# An antibody Fv against an Acidobacteriota periplasmic binding protein

The starting design is an antibody Fv that sits across strands, helices and loops of its target, a periplasmic binding protein domain-containing protein from an Acidobacteriota bacterium. All structures and effects on binding described here come from computation, not experiment.

Target sequence: MICRMKRLRVVVSLITQDNDFQVEQAAAAEDAARKLGVDVEILYADSDSIQQSQQVLSFVKAKPESRPDGIILEPVGGPALPQVARAAVAENIAWVVLNRDIGYVKELRNKFSAPFFL

Starting design: VH: EVQLVESGGDLVKPGGSLKLSCAASRFWFIVSKMSWVRQTPDKRLEWVATIKSIKLNTYYPDSVKGRFTISRDNAKNTLYLQMSSLRSEDTAMYYCARIYHLSFDYWGQGTSVTVSS VL: DVVMTQTPLSLPVSLGDQASISCRSSQSLLNSEGVNYFHWYLQKPGQSPKVLMYKASYRASGVSDRFSGSGSGTDFTLKISRVEAEDLGVYFCSQSLNNTYTFGAGTKLELK

Predicted complex (target, then binder):
């Protein structure tokens, strides 16, 4: 009998699917999620930082039962959505930023217990 | 698993109008790009309309442009297709589909539209 | 308009056979960044279509590794290493360039 534990739900927000590096990145994320028993959904910002912010913010503003357990972000632009990050961590959504060392990571780790990664 | 349920298919006369609905569940509809695809009686597949999430841009092939309008109600997790000026060649099974990785990864069971005199 | 041409239109097989289905596009589906805007779908008898392969060579979730997709640009191939009964149905190729979509006419995989 399979033990029925709540599967973690993770959103991976990527820049685009218009190049083979990003396509391979998405495929690797889905393969890793499968092996770990995690539900993943990949979002593509189409290289638009405003679209990325709006996509991610829609999860943070969702009803608690509709929120992901974590968001992994590859940011389109420089600041990597600091206000959305704050809102997400305040709602106990894990927040991971790829390919950036972001100043607000230290601030949010000091204020909240939610995990951050680079 | 993604769930898509179409409804509203009917028998209509040429020149008539019909509105299809698709109820979506078990995925994040509000961030998902959505489409209608039809299968004609000869079993060929034909894309009908697409609506993006967030910015809500719409796209149509020339065969239906100006006659069909795709729309969505994110509060109700529902996709719509308003069809007008219907022709006999619009006779098909109409599927609601999600776009993921540039493909139609999940399709509903379809709703049947017949346009005949 | 991008025209998709599948061959063969009917492919009779015995269970356990290797099967190969080809699709040709009237335009290159490969963008400047190395992505093929090409996909395969399977419609089993009495069912809706389902995605099988996306971006030419990536298997959709739950698809057996008996399926492999190859090709680039204008010529694409789907291979099944060992046909099982659950593989029977109609296979469609498609393109997704520029927010437009067209499909091949289908290849019916059926028992001899």

Numbering runs sequentially along each chain. Heavy CDR1 lies against target Phe59, heavy CDR2 reaches target Gln54 and Asp48, and heavy CDR3 meets target Glu30, Glu41 and Ile42. The light chain covers the target's Gln17–Asp20 loop and the helix that follows.

## The tyrosines near target Glu30 and Val23

Heavy Tyr100Glu/light Tyr54Asp makes predicted binding much weaker. Both tyrosines hydrogen-bond to target Glu30, and heavy Tyr100 also lies against target Glu41 and Ile42, bonding to the latter's backbone. The variant cannot be placed reliably, but acids probably suit this acidic patch poorly.

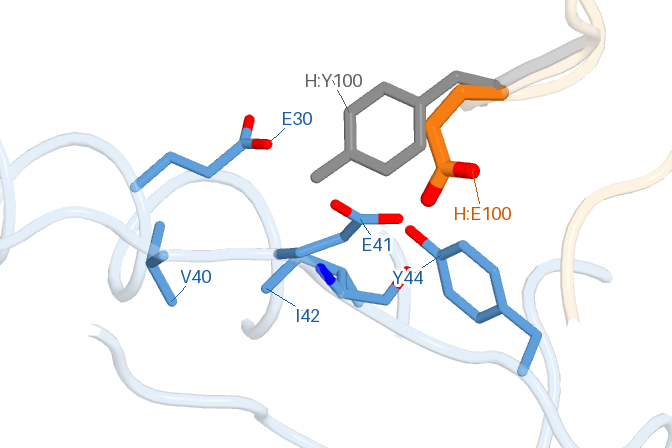
Heavy Tyr100Glu, overlaid on the earlier pose near target Glu30, Glu41 and Ile42, with the old side chain gray, the new one orange and the target blue. Dashes in these pictures mark polar contacts in a single prediction; the description keeps to bonds found in a majority of the models.

Heavy Phe27Tyr/light Tyr58Leu is computed to be unfavorable. Light Tyr58 covers target Val23 and Ala27 and hydrogen-bonds to Glu24, whereas leucine only grazes Val23. Heavy Tyr27 gains contact with target Phe59 and Ser66, but neighboring heavy Trp28 loses target Val11, Glu41 and Phe59. Either mutation could be responsible.

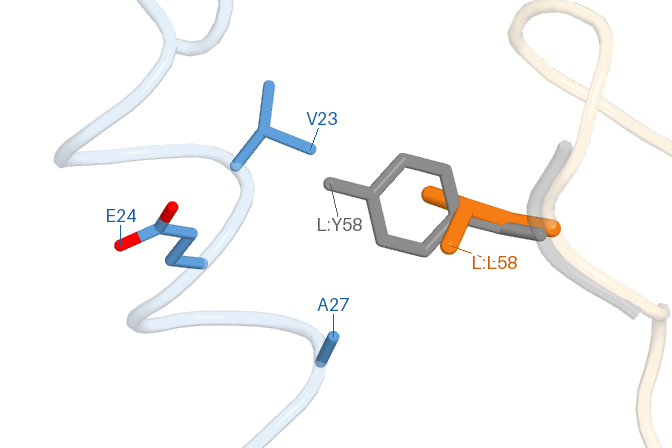
Light Tyr58Leu beside target Val23, Glu24 and Ala27.

## Light CDR1 and the target's Asp18 loop

Heavy Ser53Gly/light Tyr37Lys gives a better predicted binder. Light position 37 trades a hydrogen bond to target Asp18 for a salt bridge, a plausible source of the gain. Heavy position 53 has no lasting contact either way, although nearby heavy Lys55 now touches target Gln51. Both mutations are carried forward.

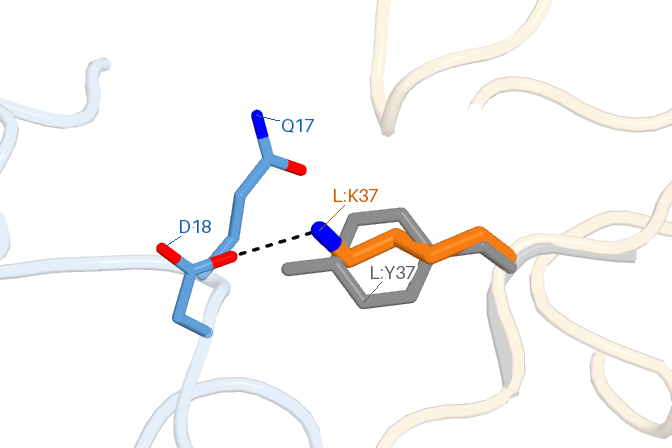
Light Tyr37Lys beside target Gln17 and Asp18.

With heavy Ile30Thr/light Asn31Ser, predicted binding is stronger than for the best design so far. Light Ser31 keeps asparagine's hydrogen bond to the backbone of target Asp18 and also nestles against that residue, perhaps because it is smaller. Heavy Thr30 gives up a marginal contact with target Ser58. The gain comes despite lost hydrogen bonds from heavy His101 to target Tyr44 and from light Tyr54 to target Glu30. This pair is kept too.

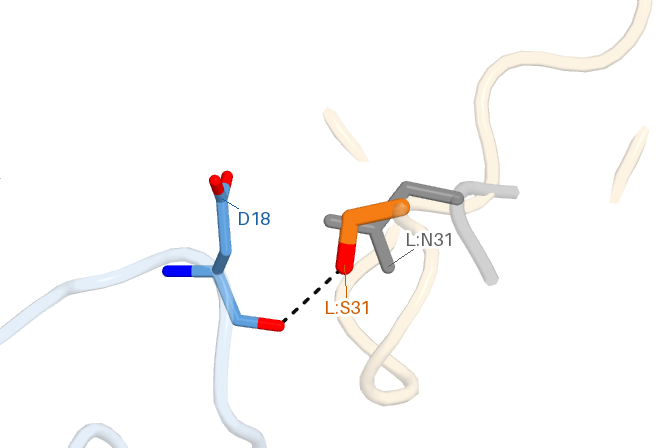
Light Asn31Ser beside target Asp18.

Heavy Leu102Arg/light Ser31Asp is predicted to be very harmful. The model yields no dependable arrangement, so the new contacts are unknown. Arginine may be too long for the place where leucine rests on target Gln17, and aspartate would bring negative charge toward target Asp18.

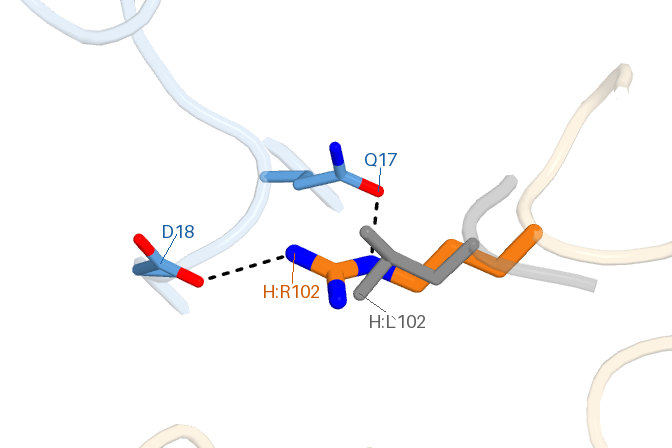
Heavy Leu102Arg near target Gln17 and Asp18.

## Heavy CDR3 and target Glu30 and Glu41

Heavy Arg98Lys/Leu102Val is a far poorer predicted binder, with an uncertain position on the target. Lysine keeps the charge of heavy Arg98, which forms a salt bridge with target Glu41, but lacks its reach and broad hydrogen-bonding group. Valine may likewise fall short of target Gln17. Even conservative mutations can be costly together.

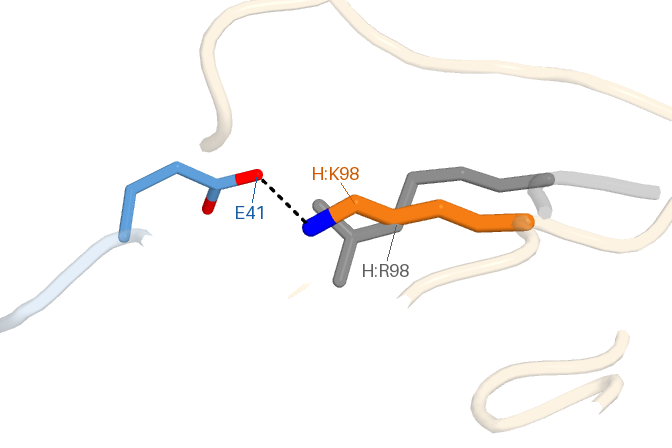
Heavy Arg98Lys near target Glu41.

For heavy Tyr100Glu/light Lys55Ser, predicted binding is much weaker. Heavy Glu100 loses the tyrosine's hydrogen bonds and sits close to target Glu30 and Glu41, where like charges should repel. Light Lys55 bonds to target Gln17 and leans on Val23, but serine retains only a faint touch on Val23. Light Tyr54 recovers its bond to target Glu30, evidently without compensating.

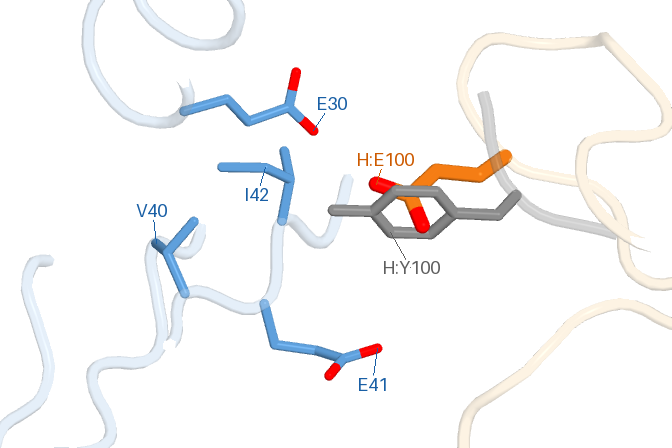
Heavy Tyr100Glu among target Glu30, Glu41 and Ile42.

Heavy Tyr100Leu/light Ser31Lys is computed to be strongly unfavorable. No trustworthy complex emerges, leaving the explanation to chemistry. Leucine cannot supply tyrosine's side-chain hydrogen bonding, and lysine may be too bulky for serine's place beside target Asp18, despite its complementary charge.

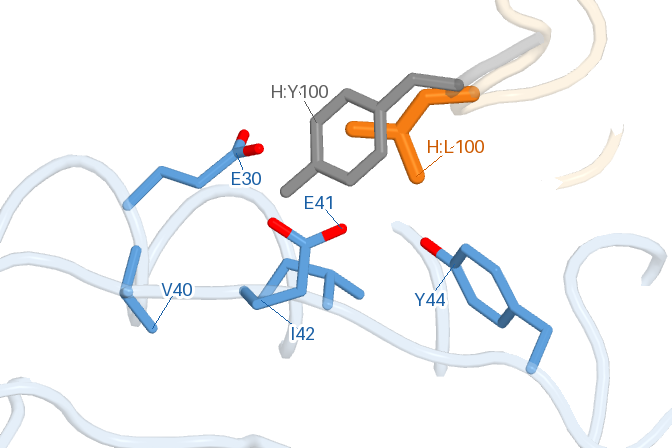
Heavy Tyr100Leu near target Glu30, Glu41 and Ile42.

## The surface from target Gln17 to Ala27, and nearby binder positions

Light Val35Thr/Tyr58Phe weakens predicted binding. Threonine adds hydrogen bonds to the backbone of target Gln17 and Asp18 but gives up valine's contact with Asn19, Asp20 and Val23. Phenylalanine still covers the target helix, yet has no hydroxyl for Glu24. The new bonds apparently do not repay these losses.

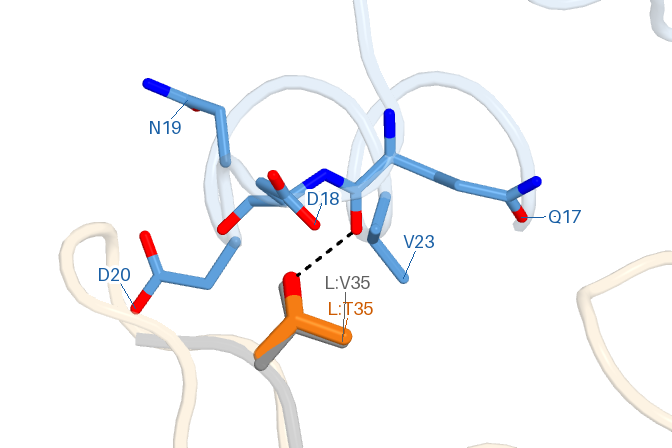
Light Val35Thr beside target Gln17, Asp18, Asn19, Asp20 and Val23.

Heavy Leu102His/light Tyr58Leu is predicted to be highly harmful. Histidine stays against target Gln17 and adds a hydrogen bond to Asp18, while light Ser31 loses its close fit to that residue. Light Leu58 again forfeits target Glu24 and Ala27. That loss probably contributes, though the contacts do not fully explain so large a drop.

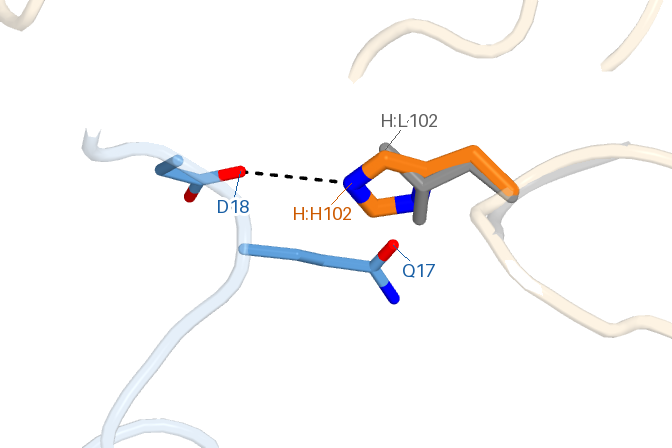
Heavy Leu102His beside target Gln17 and Asp18.

Heavy Lys33Asp/light Phe38Val is computed to be favorable. Neither position makes sustained contact with the target before or after, but light Tyr54 regains its hydrogen bond to target Glu30. The effect may be indirect, through loop shape, and the contacts cannot say which mutation matters. Both join the best design so far.

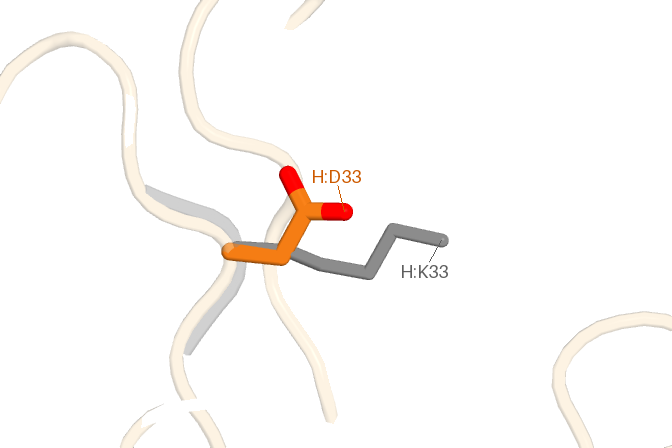
Heavy Lys33Asp, with no target residue close enough to be drawn.

Light Ser31Ala/Glu33Ser is a poorer predicted binder. Alanine lacks serine's hydroxyl and loses its hold on target Asp18. Light Ser33 hydrogen-bonds to the backbone of target Asp18 and Asn19, replacing glutamate's contact with Asn19 and its main-chain bond to Asp20. The exchange seems to seat the loop less well.

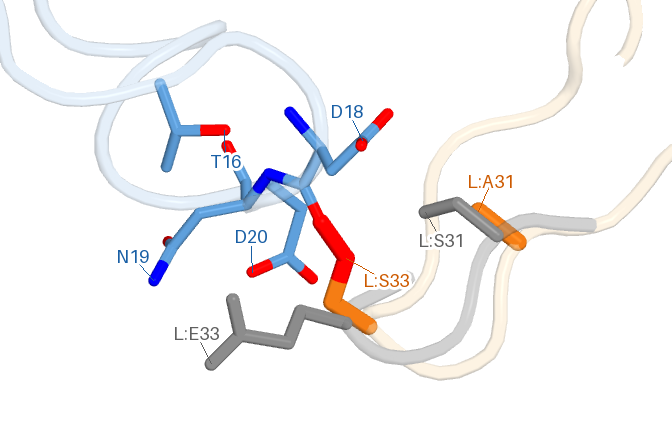
Light Ser31Ala and Glu33Ser near target Thr16, Asp18, Asn19 and Asp20.

## Heavy CDR3 and the target's Ile42 strand

With heavy Ile54Val/Tyr100Trp, predicted binding is far weaker. Valine preserves the contacts with target Gln54 and Gln55, which casts suspicion on tryptophan. It still hydrogen-bonds to target Glu30 but loses Ile42, and the salt bridge from heavy Arg98 to target Glu41 disappears. The larger ring may disturb the loop's fit.

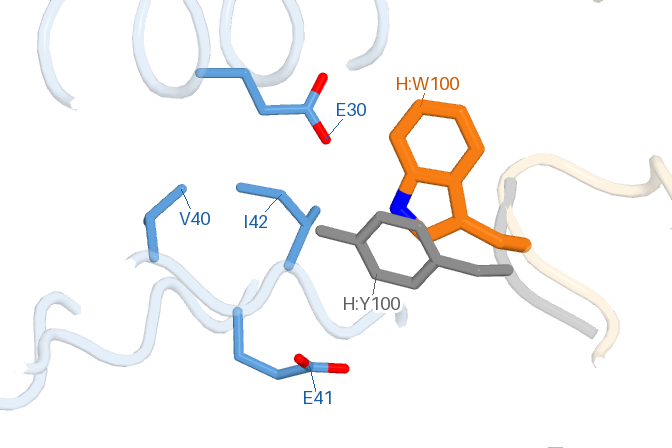
Heavy Tyr100Trp near target Glu30, Glu41 and Ile42.

Heavy Tyr100Ile/Leu102Ser is computed to be very unfavorable. Isoleucine merely brushes target Glu41, abandoning Glu30 and Ile42. Serine forms hydrogen bonds with target Gln17, and heavy His101 recovers target Tyr44, but these gains seem unable to replace the tyrosine's contacts.

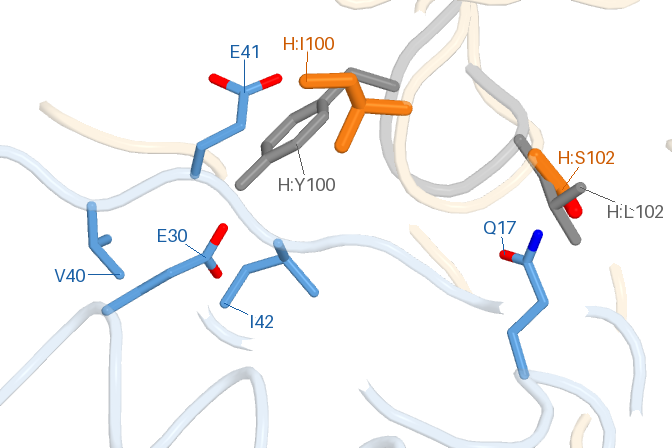
Heavy Tyr100Ile and Leu102Ser near target Gln17, Glu30, Glu41 and Ile42.

## The whole interface

The best design overall carries heavy Ile30Thr/Lys33Asp/Ser53Gly and light Asn31Ser/Tyr37Lys/Phe38Val. Its predicted binding is much stronger than the starting design's, and its interface is modelled with confidence.

Final design: VH: EVQLVESGGDLVKPGGSLKLSCAASRFWFTVSDMSWVRQTPDKRLEWVATIKGIKLNTYYPDSVKGRFTISRDNAKNTLYLQMSSLRSEDTAMYYCARIYHLSFDYWGQGTSVTVSS VL: DVVMTQTPLSLPVSLGDQASISCRSSQSLLSSEGVNKVHWYLQKPGQSPKVLMYKASYRASGVSDRFSGSGSGTDFTLKISRVEAEDLGVYFCSQSLNNTYTFGAGTKLELK

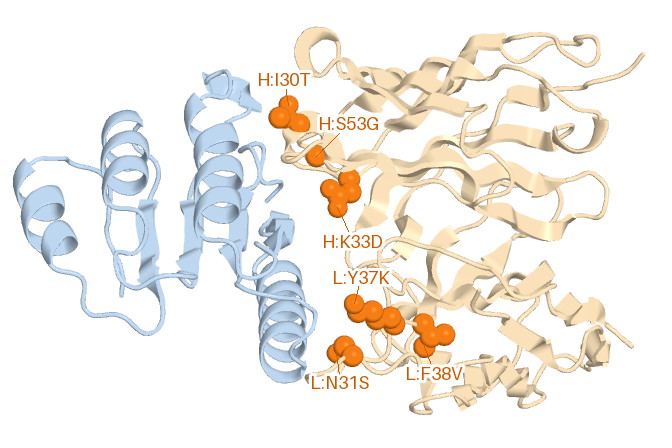
The final complex, with the target pale blue, the binder pale orange and side chains that differ from the start as orange spheres.

The predictions favor keeping heavy CDR3 intact: Arg98 for target Glu41, Tyr100 to span target Glu30 and Ile42, and Leu102 against target Gln17. Every variant altering these positions fares much worse, although each carries two mutations. Heavy His101 on target Glu30, heavy Trp28 and Val31 around target Phe59, and heavy Lys55 at target Asp48 also carry the interface, but no variant tests them directly.

On the light chain, the predictions favor a small hydrogen-bonding residue at 31 and a positive charge at 37, both facing target Asp18. They also favor keeping nonpolar Val35 against target Val23, long Lys55 reaching target Gln17, and Tyr58, with ring and hydroxyl, on the target helix. They discourage placing acids beside target Glu30, Glu41 or Asp18, and trading established packing for extra hydrogen bonds.